# Editing a minibinder against a ribosomal subunit interface protein

The target is a ribosomal subunit interface protein from Gammaproteobacteria, or possibly one domain of it. The site is a largely helical surface where exposed hydrophobic side chains lie among charged ones.

Target sequence: MHIEIQSRDQPLDTALRAHIERRLGFALGRFSNRINRVEVTLSNLNGPRGGVDQHCQIRVAAGRLPTLVVEETAAELGAAIDRAVDRCGRNLARQVSRERNFSRDAWPVGDASSI

Starting binder, 63 residues: DYYESEEELLDALYDRLSRRFNRVSREYFRAVQNGGSEEEIRRLGFRLLIYEEMPAFLNELAQ

Co-folded model of the target and the binder:
């Protein structure tokens, strides 16, 4: 599983990089044989009240599955990352489950009465 | 707590473990960022190492 992390508005220090990689490794690790690439983009957003919100986008390219994109904002960067990673793991699990069910349901046995 | 399949059960176990891992990982990150004690950082780091083995173990059970 290949993870790329980009931070647009602040330095990406070692502790932050390690935290993101650790969280993604746990959340997506059971699907790592399917995952080609994970891209994380961190940026700042100006809030309506003039404050700065932290933004985390995660993109997952996993085999034949649709590209998964998750975005979260929060006042604290760690919170935005944590929520984005959690959603990413749940959404990927759902997509994998749909692929398994679709494949089984879409391929009928040639003659149902033969059993 | 009835599950339709082994895969559904393993997914539920994974989700429970993930929540515990996320809490410890967040505490570890905050301790490193905010200059927590070496003992706290070491303790949390050992717990993270234990959790790092869990995804591989769960994948073996799913085989």
């Amino acid at each position: 599983m290949h993870i790329e992390i980009q931070s647009r508005d602040q330095p990406l220090d070692t502790a932050l990089r390690a935290h993101i990689e650790r969280r993604l490794g746990f959340a997506l690790g059971r699907f790592s044989n399917r995952i080609n690439r994970v891209e994380v983009t961190l940026s700042n957003l100006n809030g309506p009240r003039g404050g700065v919100d932290q933004h985390c986008q995660i993109r997952v390219a996993a085999g034949r599955l649709p590209t998964l994109v998750v975005e979260e904002t929060a006042a604290e960067l760690g919170a935005a990352i944590d929520r984005a990673v959690d959603r990413c793991g749940r959404n990927l699990a759902r997509q994998v489950s749909r692929e398994r069910n679709f494949s089984r349901d879409a391929w009928p046995v040639g003659d149902a009465s033969s059993i | 707590d009835y599950y339709e399949s082994e895969e559904e059960l393993l997914d539920a176990l994974y989700d429970r473990l993930s929540r515990r891992f996320n809490r410890v990982s967040r505490e570890y990150f905050r301790a490193v960022q905010n200059g927590g004690s070496e003992e706290e950082i070491r303790r949390l780091g050992f717990r993270l190492l234990i959790y790092e083995e869990m995804p591989a173990f769960l994948n073996e059970l799913a085989q």

The binder's two helices meet a stretch of the target containing Ala15, Leu16, His19, Arg22, Arg23 and Phe26. Contacts extend to the target's loop residue Arg30 and its helical residues Asp82 and Asp86.

All structures here are computed, as is every judgment that an edit strengthens, weakens or preserves binding. Each step edits the current lead, the best design so far, and is compared with it.

## Step 1: p.Glu39Arg

This edit reverses the charge of binder Glu39, a helix 2 residue with no stable target contact. Its predicted effect on the binder's hold is neither tighter nor looser. Arginine also finds no partner, so the position is probably too remote to matter. The starting design remains the lead.

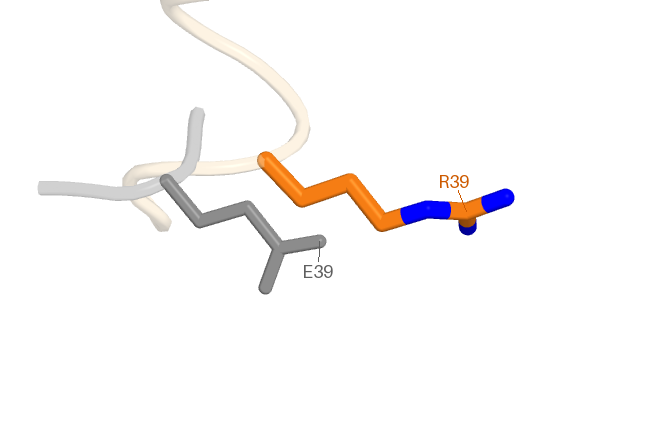
The p.Glu39Arg edit, with the old side chain gray and the new one orange; target residues, blue in these close-ups, are too distant to appear. Each close-up shows one of several predicted models, with close polar atoms joined by dashes; the text follows the consensus of the predictions, so the two can differ.

## Step 2: p.Pro55Asn

Binder Pro55, in helix 2, rests against target Phe26. The variant's affinity is estimated to be far higher, and it becomes the current lead.

Asn55 keeps that packing and adds a hydrogen bond to the Phe26 backbone. Binder Glu52 now touches the same residue and forms a salt bridge with target Arg22, while binder Ser18 loses contact with Phe26. Proline cannot donate hydrogen bonds and tends to distort helices, so asparagine plausibly provides both a polar anchor and a better-seated helix.

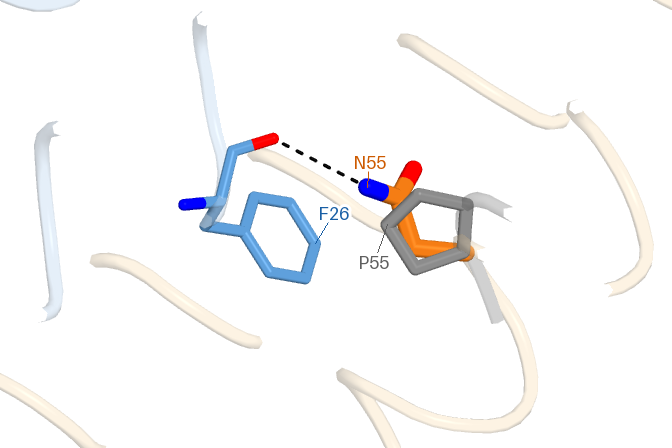
The p.Pro55Asn edit beside target Phe26, with the old binder superimposed on the new pose.

## Step 3: p.Leu49Asp

Binder Leu49, in helix 2, only grazes target Arg22. Introducing aspartate gives a predicted affinity that is conserved. Asp49 forms a salt bridge with Arg22, but at an exposed edge such a pair may barely repay the cost of displacing water. The edit is not kept.

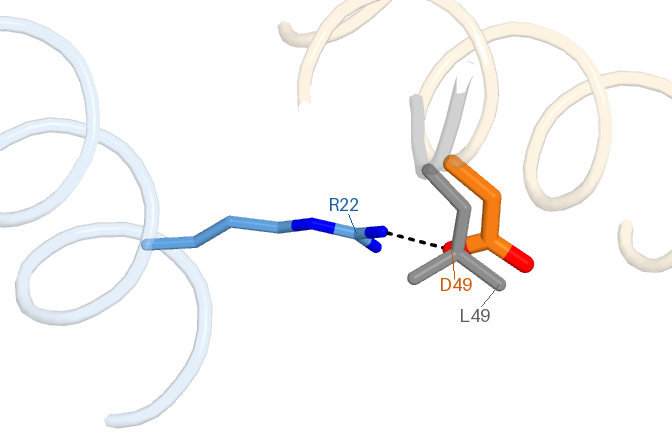
The p.Leu49Asp edit near target Arg22.

## Step 4: p.Ser25Thr + p.Tyr28Trp

In binder helix 1, Ser25 hydrogen-bonds to target His19, and Tyr28 brushes target Arg22. The variant's modelled grip loosens, and the lead stands.

Thr25 packs against target His19 and Arg23 without the hydrogen bond, while Trp28 just reaches target Ala15. Losing the polar contact is a plausible cause, though the two edits cannot be separated.

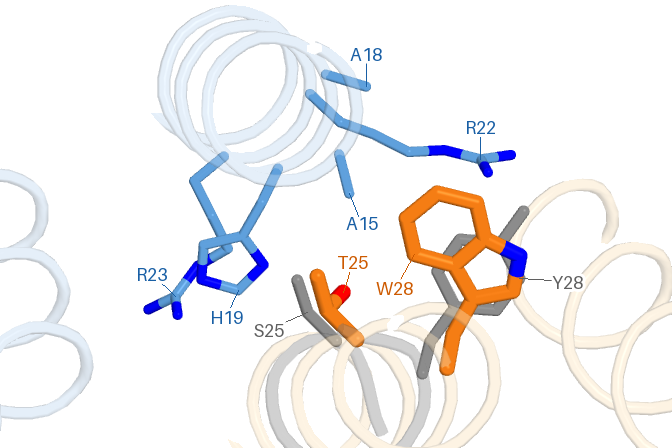
The p.Ser25Thr + p.Tyr28Trp edits among target Ala15, His19, Arg22 and Arg23.

## Step 5: p.Phe29Tyr + p.Leu48Phe

Binder Phe29, in helix 1, covers target Ala15, Leu16 and His19, while Leu48, in helix 2, lies against target Arg22. The predicted hold becomes much looser, and the pair is discarded.

Tyr29 no longer contacts Ala15, and Phe48 still meets Arg22. Binder Tyr51 gains contact with target Phe26, but Glu52 loses both its packing there and its salt bridge. Either larger side chain may be shifting the helices against the target.

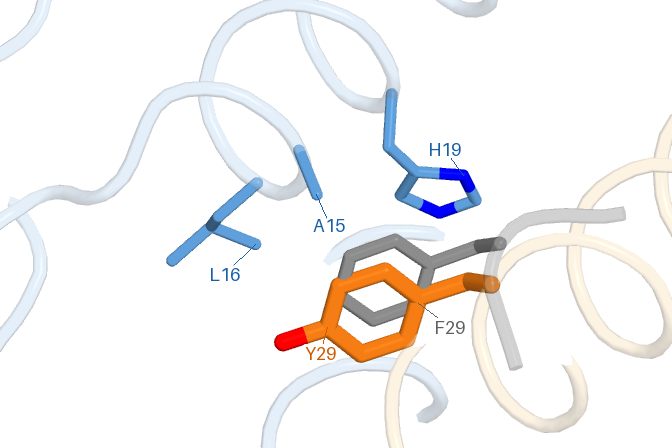
The p.Phe29Tyr edit beside target Ala15, Leu16 and His19.

## Step 6: p.Leu17Ala + p.Arg26Thr

In binder helix 1, Leu17 contacts target Phe26, and Arg26 forms a salt bridge with target Asp82. Affinity is estimated to fall below that of the current lead, which is retained.

Ala17 still touches Phe26, but binder Glu52 stops doing so, and Thr26 offers Asp82 only a neutral hydrogen bond. Reduced hydrophobic cover and the missing charge pair could each contribute.

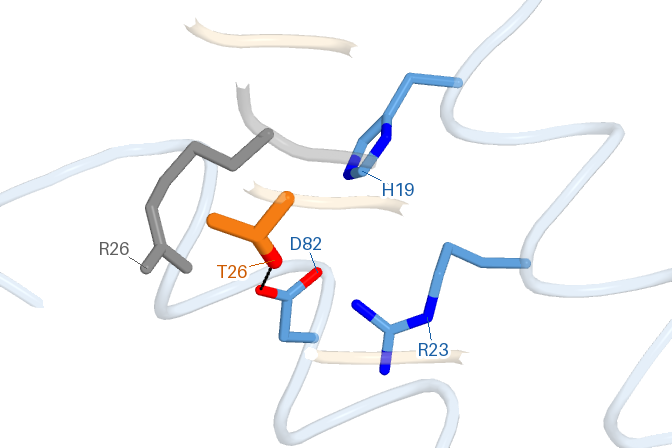
The p.Arg26Thr edit near target His19, Arg23 and Asp82.

## Step 7: p.Asn22Tyr + p.Phe29Met

Binder Asn22, in helix 1, hydrogen-bonds to target Arg23 and Asp86, and Phe29 covers target Ala15, Leu16 and His19. Together the edits compromise predicted affinity and are not kept.

Tyr22 leans on Asp86 without either hydrogen bond, and Met29 retains only His19. Asparagine's compact amide can both donate and accept, which suits a position between opposite charges, but the lost packing at 29 may matter too.

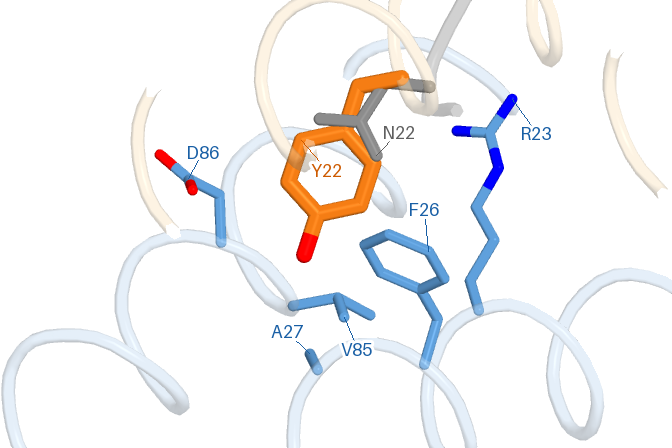
The p.Asn22Tyr edit among target Arg23, Phe26, Val85 and Asp86.

## Step 8: p.Leu49Ile

Binder Leu49, at the fringe of target Arg22, is exchanged for its isomer. The modelled grip neither tightens nor loosens. Ile49 makes the same glancing contact, suggesting that shape matters little here. The lead is unchanged.

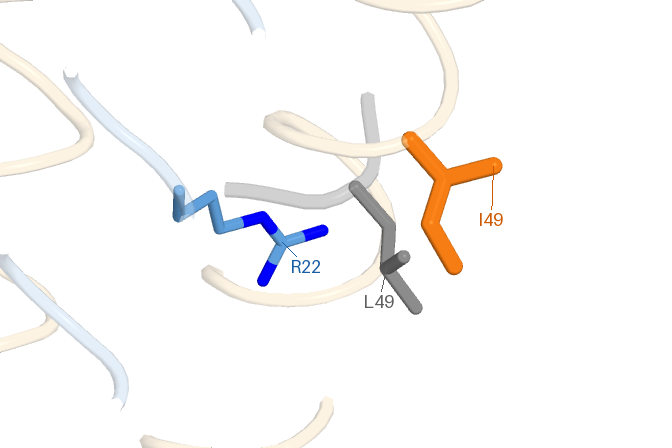
The p.Leu49Ile edit near target Arg22.

## Step 9: p.Ser25Asn + p.Leu48Val

Binder Ser25 hydrogen-bonds to target His19, and Leu48 presses against target Arg22. The predicted hold is far looser, so neither edit is carried forward.

Asn25 bonds to both His19 and Arg22, and binder Tyr28 settles against Arg22, but the shorter Val48 hardly reaches it. Binder Glu52 loses its salt bridge and its contact with target Phe26. The new contacts seem a poor exchange for the old arrangement, although either edit could be responsible.

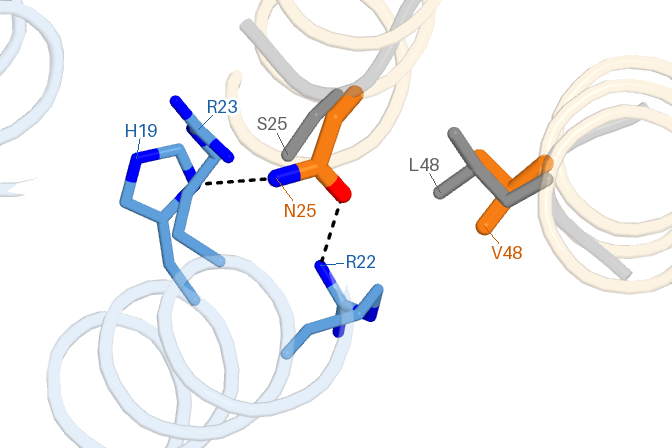
The p.Ser25Asn + p.Leu48Val edits around target His19, Arg22 and Arg23.

## Step 10: p.Phe29Leu + p.Met54Gln

Binder Phe29 sits on target Ala15, Leu16 and His19, whereas Met54, in helix 2, has no lasting target contact. The variant's affinity is estimated to be higher, and it becomes the current lead with both edits.

Leu29 covers the same patch, Gln54 stays clear of the target, and binder Gln33 gains a hydrogen bond to target Asp13. Leucine may fit more snugly than the aromatic side chains while keeping contacts that methionine lost. An indirect contribution from Gln54 cannot be excluded.

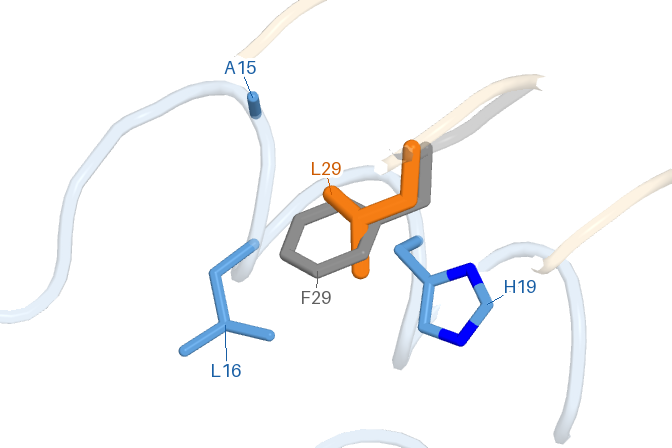
The p.Phe29Leu edit beside target Ala15, Leu16 and His19.

## Step 11: p.Asn55Pro

Binder Asn55 packs against target Phe26 and hydrogen-bonds to its backbone. Restoring proline severely compromises predicted affinity, and Asn55 stays. The variant cannot be placed reliably on the target, so its contacts are unknown, but the result agrees with step 2.

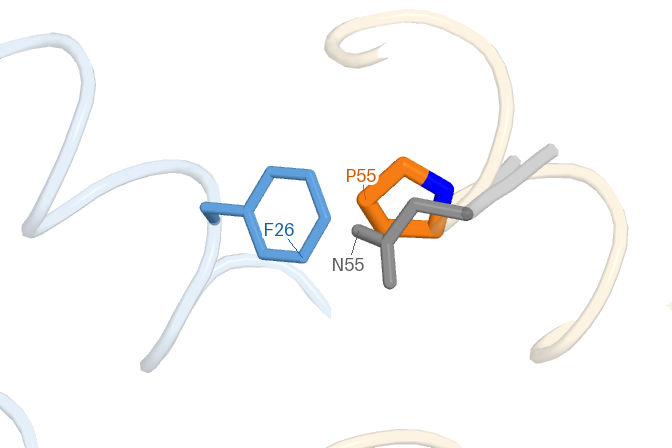
The p.Asn55Pro edit near target Phe26.

## Step 12: p.Gly45Asp

Binder Gly45, in helix 2, makes marginal contact with target Arg22. The variant's modelled grip is essentially unchanged, and the lead stands. Asp45 forms a salt bridge with Arg22, which may have little use for another acid while paired with binder Glu52.

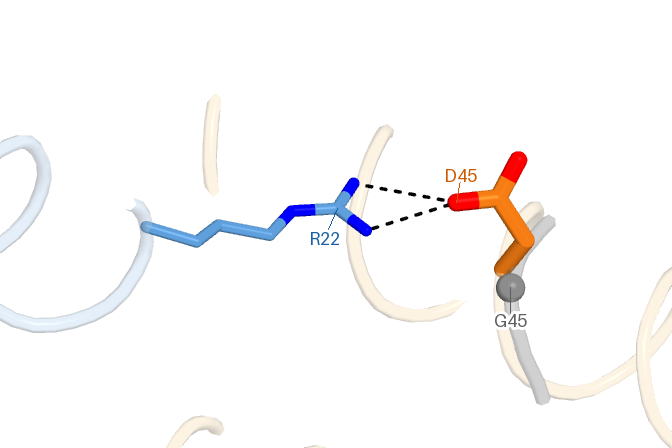
The p.Gly45Asp edit near target Arg22.

## Step 13: p.Tyr14Arg + p.Leu49Gln

Binder Tyr14, in helix 1, lies against target Arg30, and Leu49 skims target Arg22. The predicted hold is neither tighter nor looser, and the edits are not kept.

Arg14 preserves the packing despite bringing like charges together, and Gln49 remains peripheral. Flexible side chains and surrounding water may soften the repulsion.

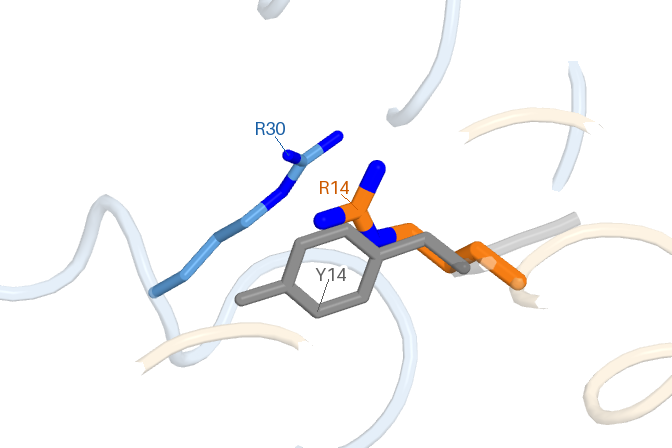
The p.Tyr14Arg edit beside target Arg30.

## Step 14: p.Leu17Tyr

Binder Leu17 flanks target Phe26. With tyrosine there, affinity is estimated to be far below that of the current lead, so leucine stays.

Tyr17 still touches Phe26, but binder Glu52 loses its contact with that residue, and binder Arg26 no longer packs against target Asp82. The larger ring probably crowds the space and displaces neighboring contacts.

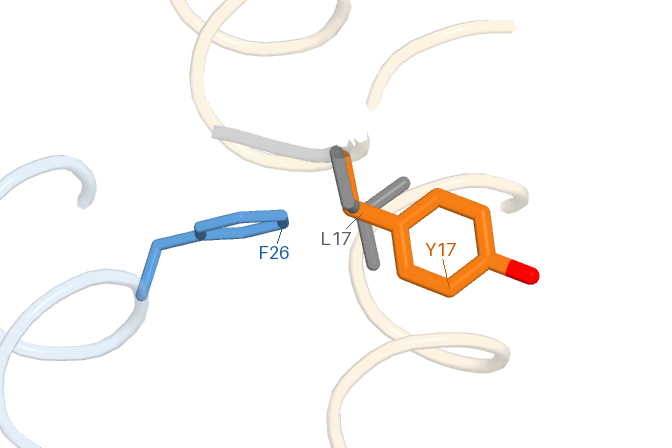
The p.Leu17Tyr edit beside target Phe26.

## Step 15: p.Ala12Asp + p.Asn55Gln

Binder Ala12, in helix 1, has no regular target contact, while Asn55 bonds to the backbone of target Phe26. The pair lowers predicted affinity and is set aside.

Asp12 makes no contact either. Gln55 preserves the hydrogen bond and packing, but binder Glu52 no longer packs against target Arg22. Glutamine's extra length may alter the spacing, though Asp12 could also affect the binder's helix.

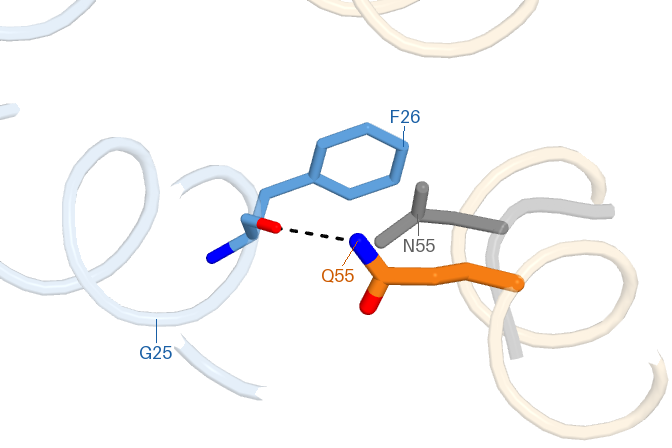
The p.Asn55Gln edit beside target Gly25 and Phe26.

## Step 16: p.Glu52Tyr

Binder Glu52, in helix 2, packs against target Arg22 and Phe26 and forms a salt bridge with the arginine. The modelled grip loosens sharply, and the edit is dropped.

Tyr52 lies on target Gly25 and Phe26, while binder Ser25 and Tyr28 pick up contacts with Arg22. These apparently cannot replace a well-placed negative charge.

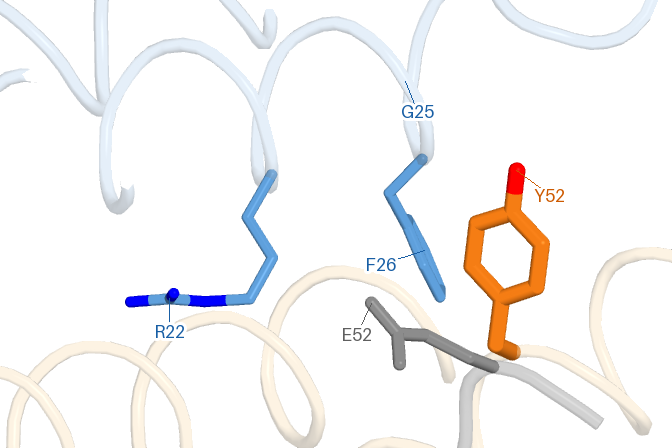
The p.Glu52Tyr edit among target Arg22, Gly25 and Phe26.

## Step 17: p.Leu17Ile

Binder Leu17, against target Phe26, is replaced by a side chain of equal size. The predicted hold is about the same, and the lead is retained.

Ile17 keeps the contact, and binder Tyr14 gains a hydrogen bond to target Arg30. Taken with the alanine and tyrosine variants, this suggests that a medium-sized aliphatic residue suits the position.

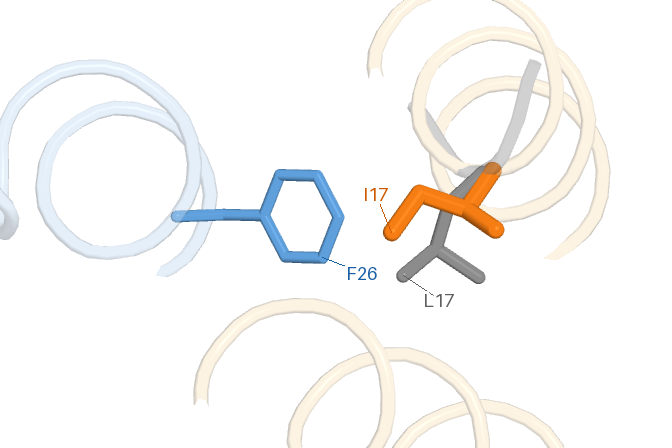
The p.Leu17Ile edit beside target Phe26.

## Step 18: p.Glu52Asp

This edit shortens binder Glu52, which spans target Arg22 and Phe26, while keeping its charge. Affinity is estimated to be lower than that of the current lead, and glutamate stays.

Asp52 forms no salt bridge and scarcely touches Phe26, although binder Ser25 gains a hydrogen bond to Arg22. The position appears to need reach as well as charge.

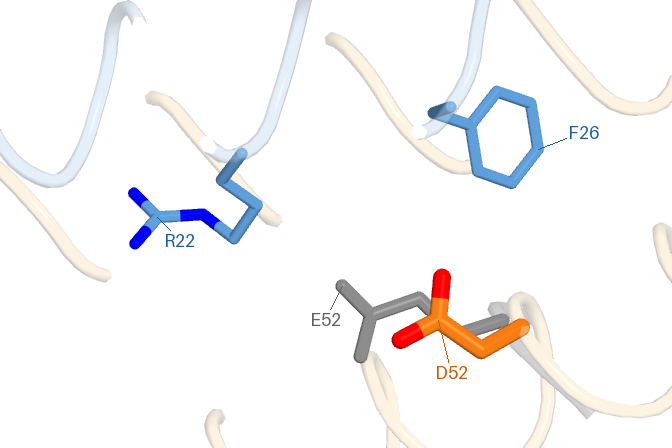
The p.Glu52Asp edit near target Arg22 and Phe26.

## Step 19: p.Phe21Lys

Binder Phe21, in helix 1, nestles against target Arg22, Arg23 and Phe26. Introducing lysine greatly compromises predicted affinity, and the lead stands.

Lys21 keeps only the Phe26 contact. Binder Leu17 comes away from Phe26, Asn22 loses its bond to target Asp86, and Arg26 stops packing on target Asp82. New hydrogen bonds from binder Ser25, Asn55 and Asn59 do not compensate. An aromatic ring can pack against both arginines and phenylalanine, whereas lysine probably brings repulsion into this positive patch.

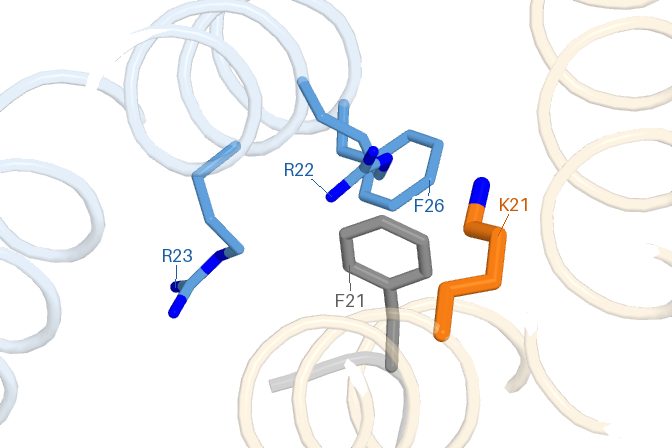
The p.Phe21Lys edit among target Arg22, Arg23 and Phe26.

## The resulting design

The best design is the lead from step 10, carrying p.Phe29Leu + p.Met54Gln + p.Pro55Asn. Its interface is modelled with confidence, and it is predicted to bind far better than the starting design.

Final binder: DYYESEEELLDALYDRLSRRFNRVSREYLRAVQNGGSEEEIRRLGFRLLIYEEQNAFLNELAQ

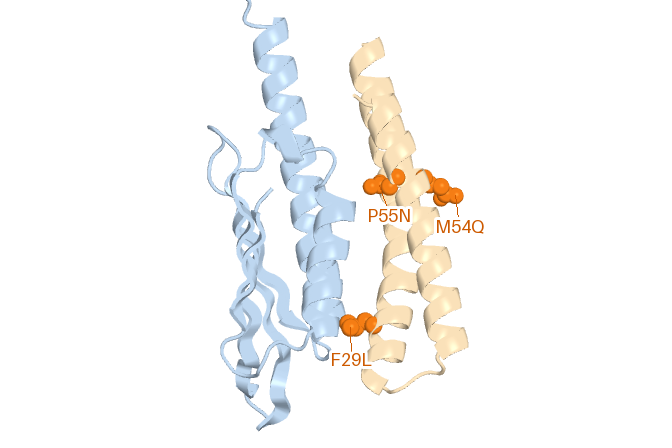
The final complex, with the target pale blue, the binder pale orange and the side chains that differ from the start shown as orange spheres.

## What this target wants from a binder

The predictions favor a close fit around target Phe26 and Arg22. On the binder, this means an aromatic residue at 21, leucine or isoleucine at 17, a glutamate at 52 that reaches Arg22, and asparagine at 55 to bond with the Phe26 backbone.

With less certainty, because the evidence comes from paired edits, they favor binder Leu29 on the target's Ala15, Leu16 and His19 patch, and binder Leu48 against target Arg22. The same caution applies to the binder's polar contacts: Ser25 with target His19, Asn22 with target Arg23 and Asp86, and Arg26 with target Asp82.

Binder positions 39, 45 and 49, and probably 14, tolerate the changes tried, and extra salt bridges at the rim bring no predicted gain. The models argue against proline at 55, lysine at 21, tyrosine at 17 or 52, and a shorter acid at 52. They also warn against nearby edits that pull binder Glu52 away from target Arg22 and Phe26.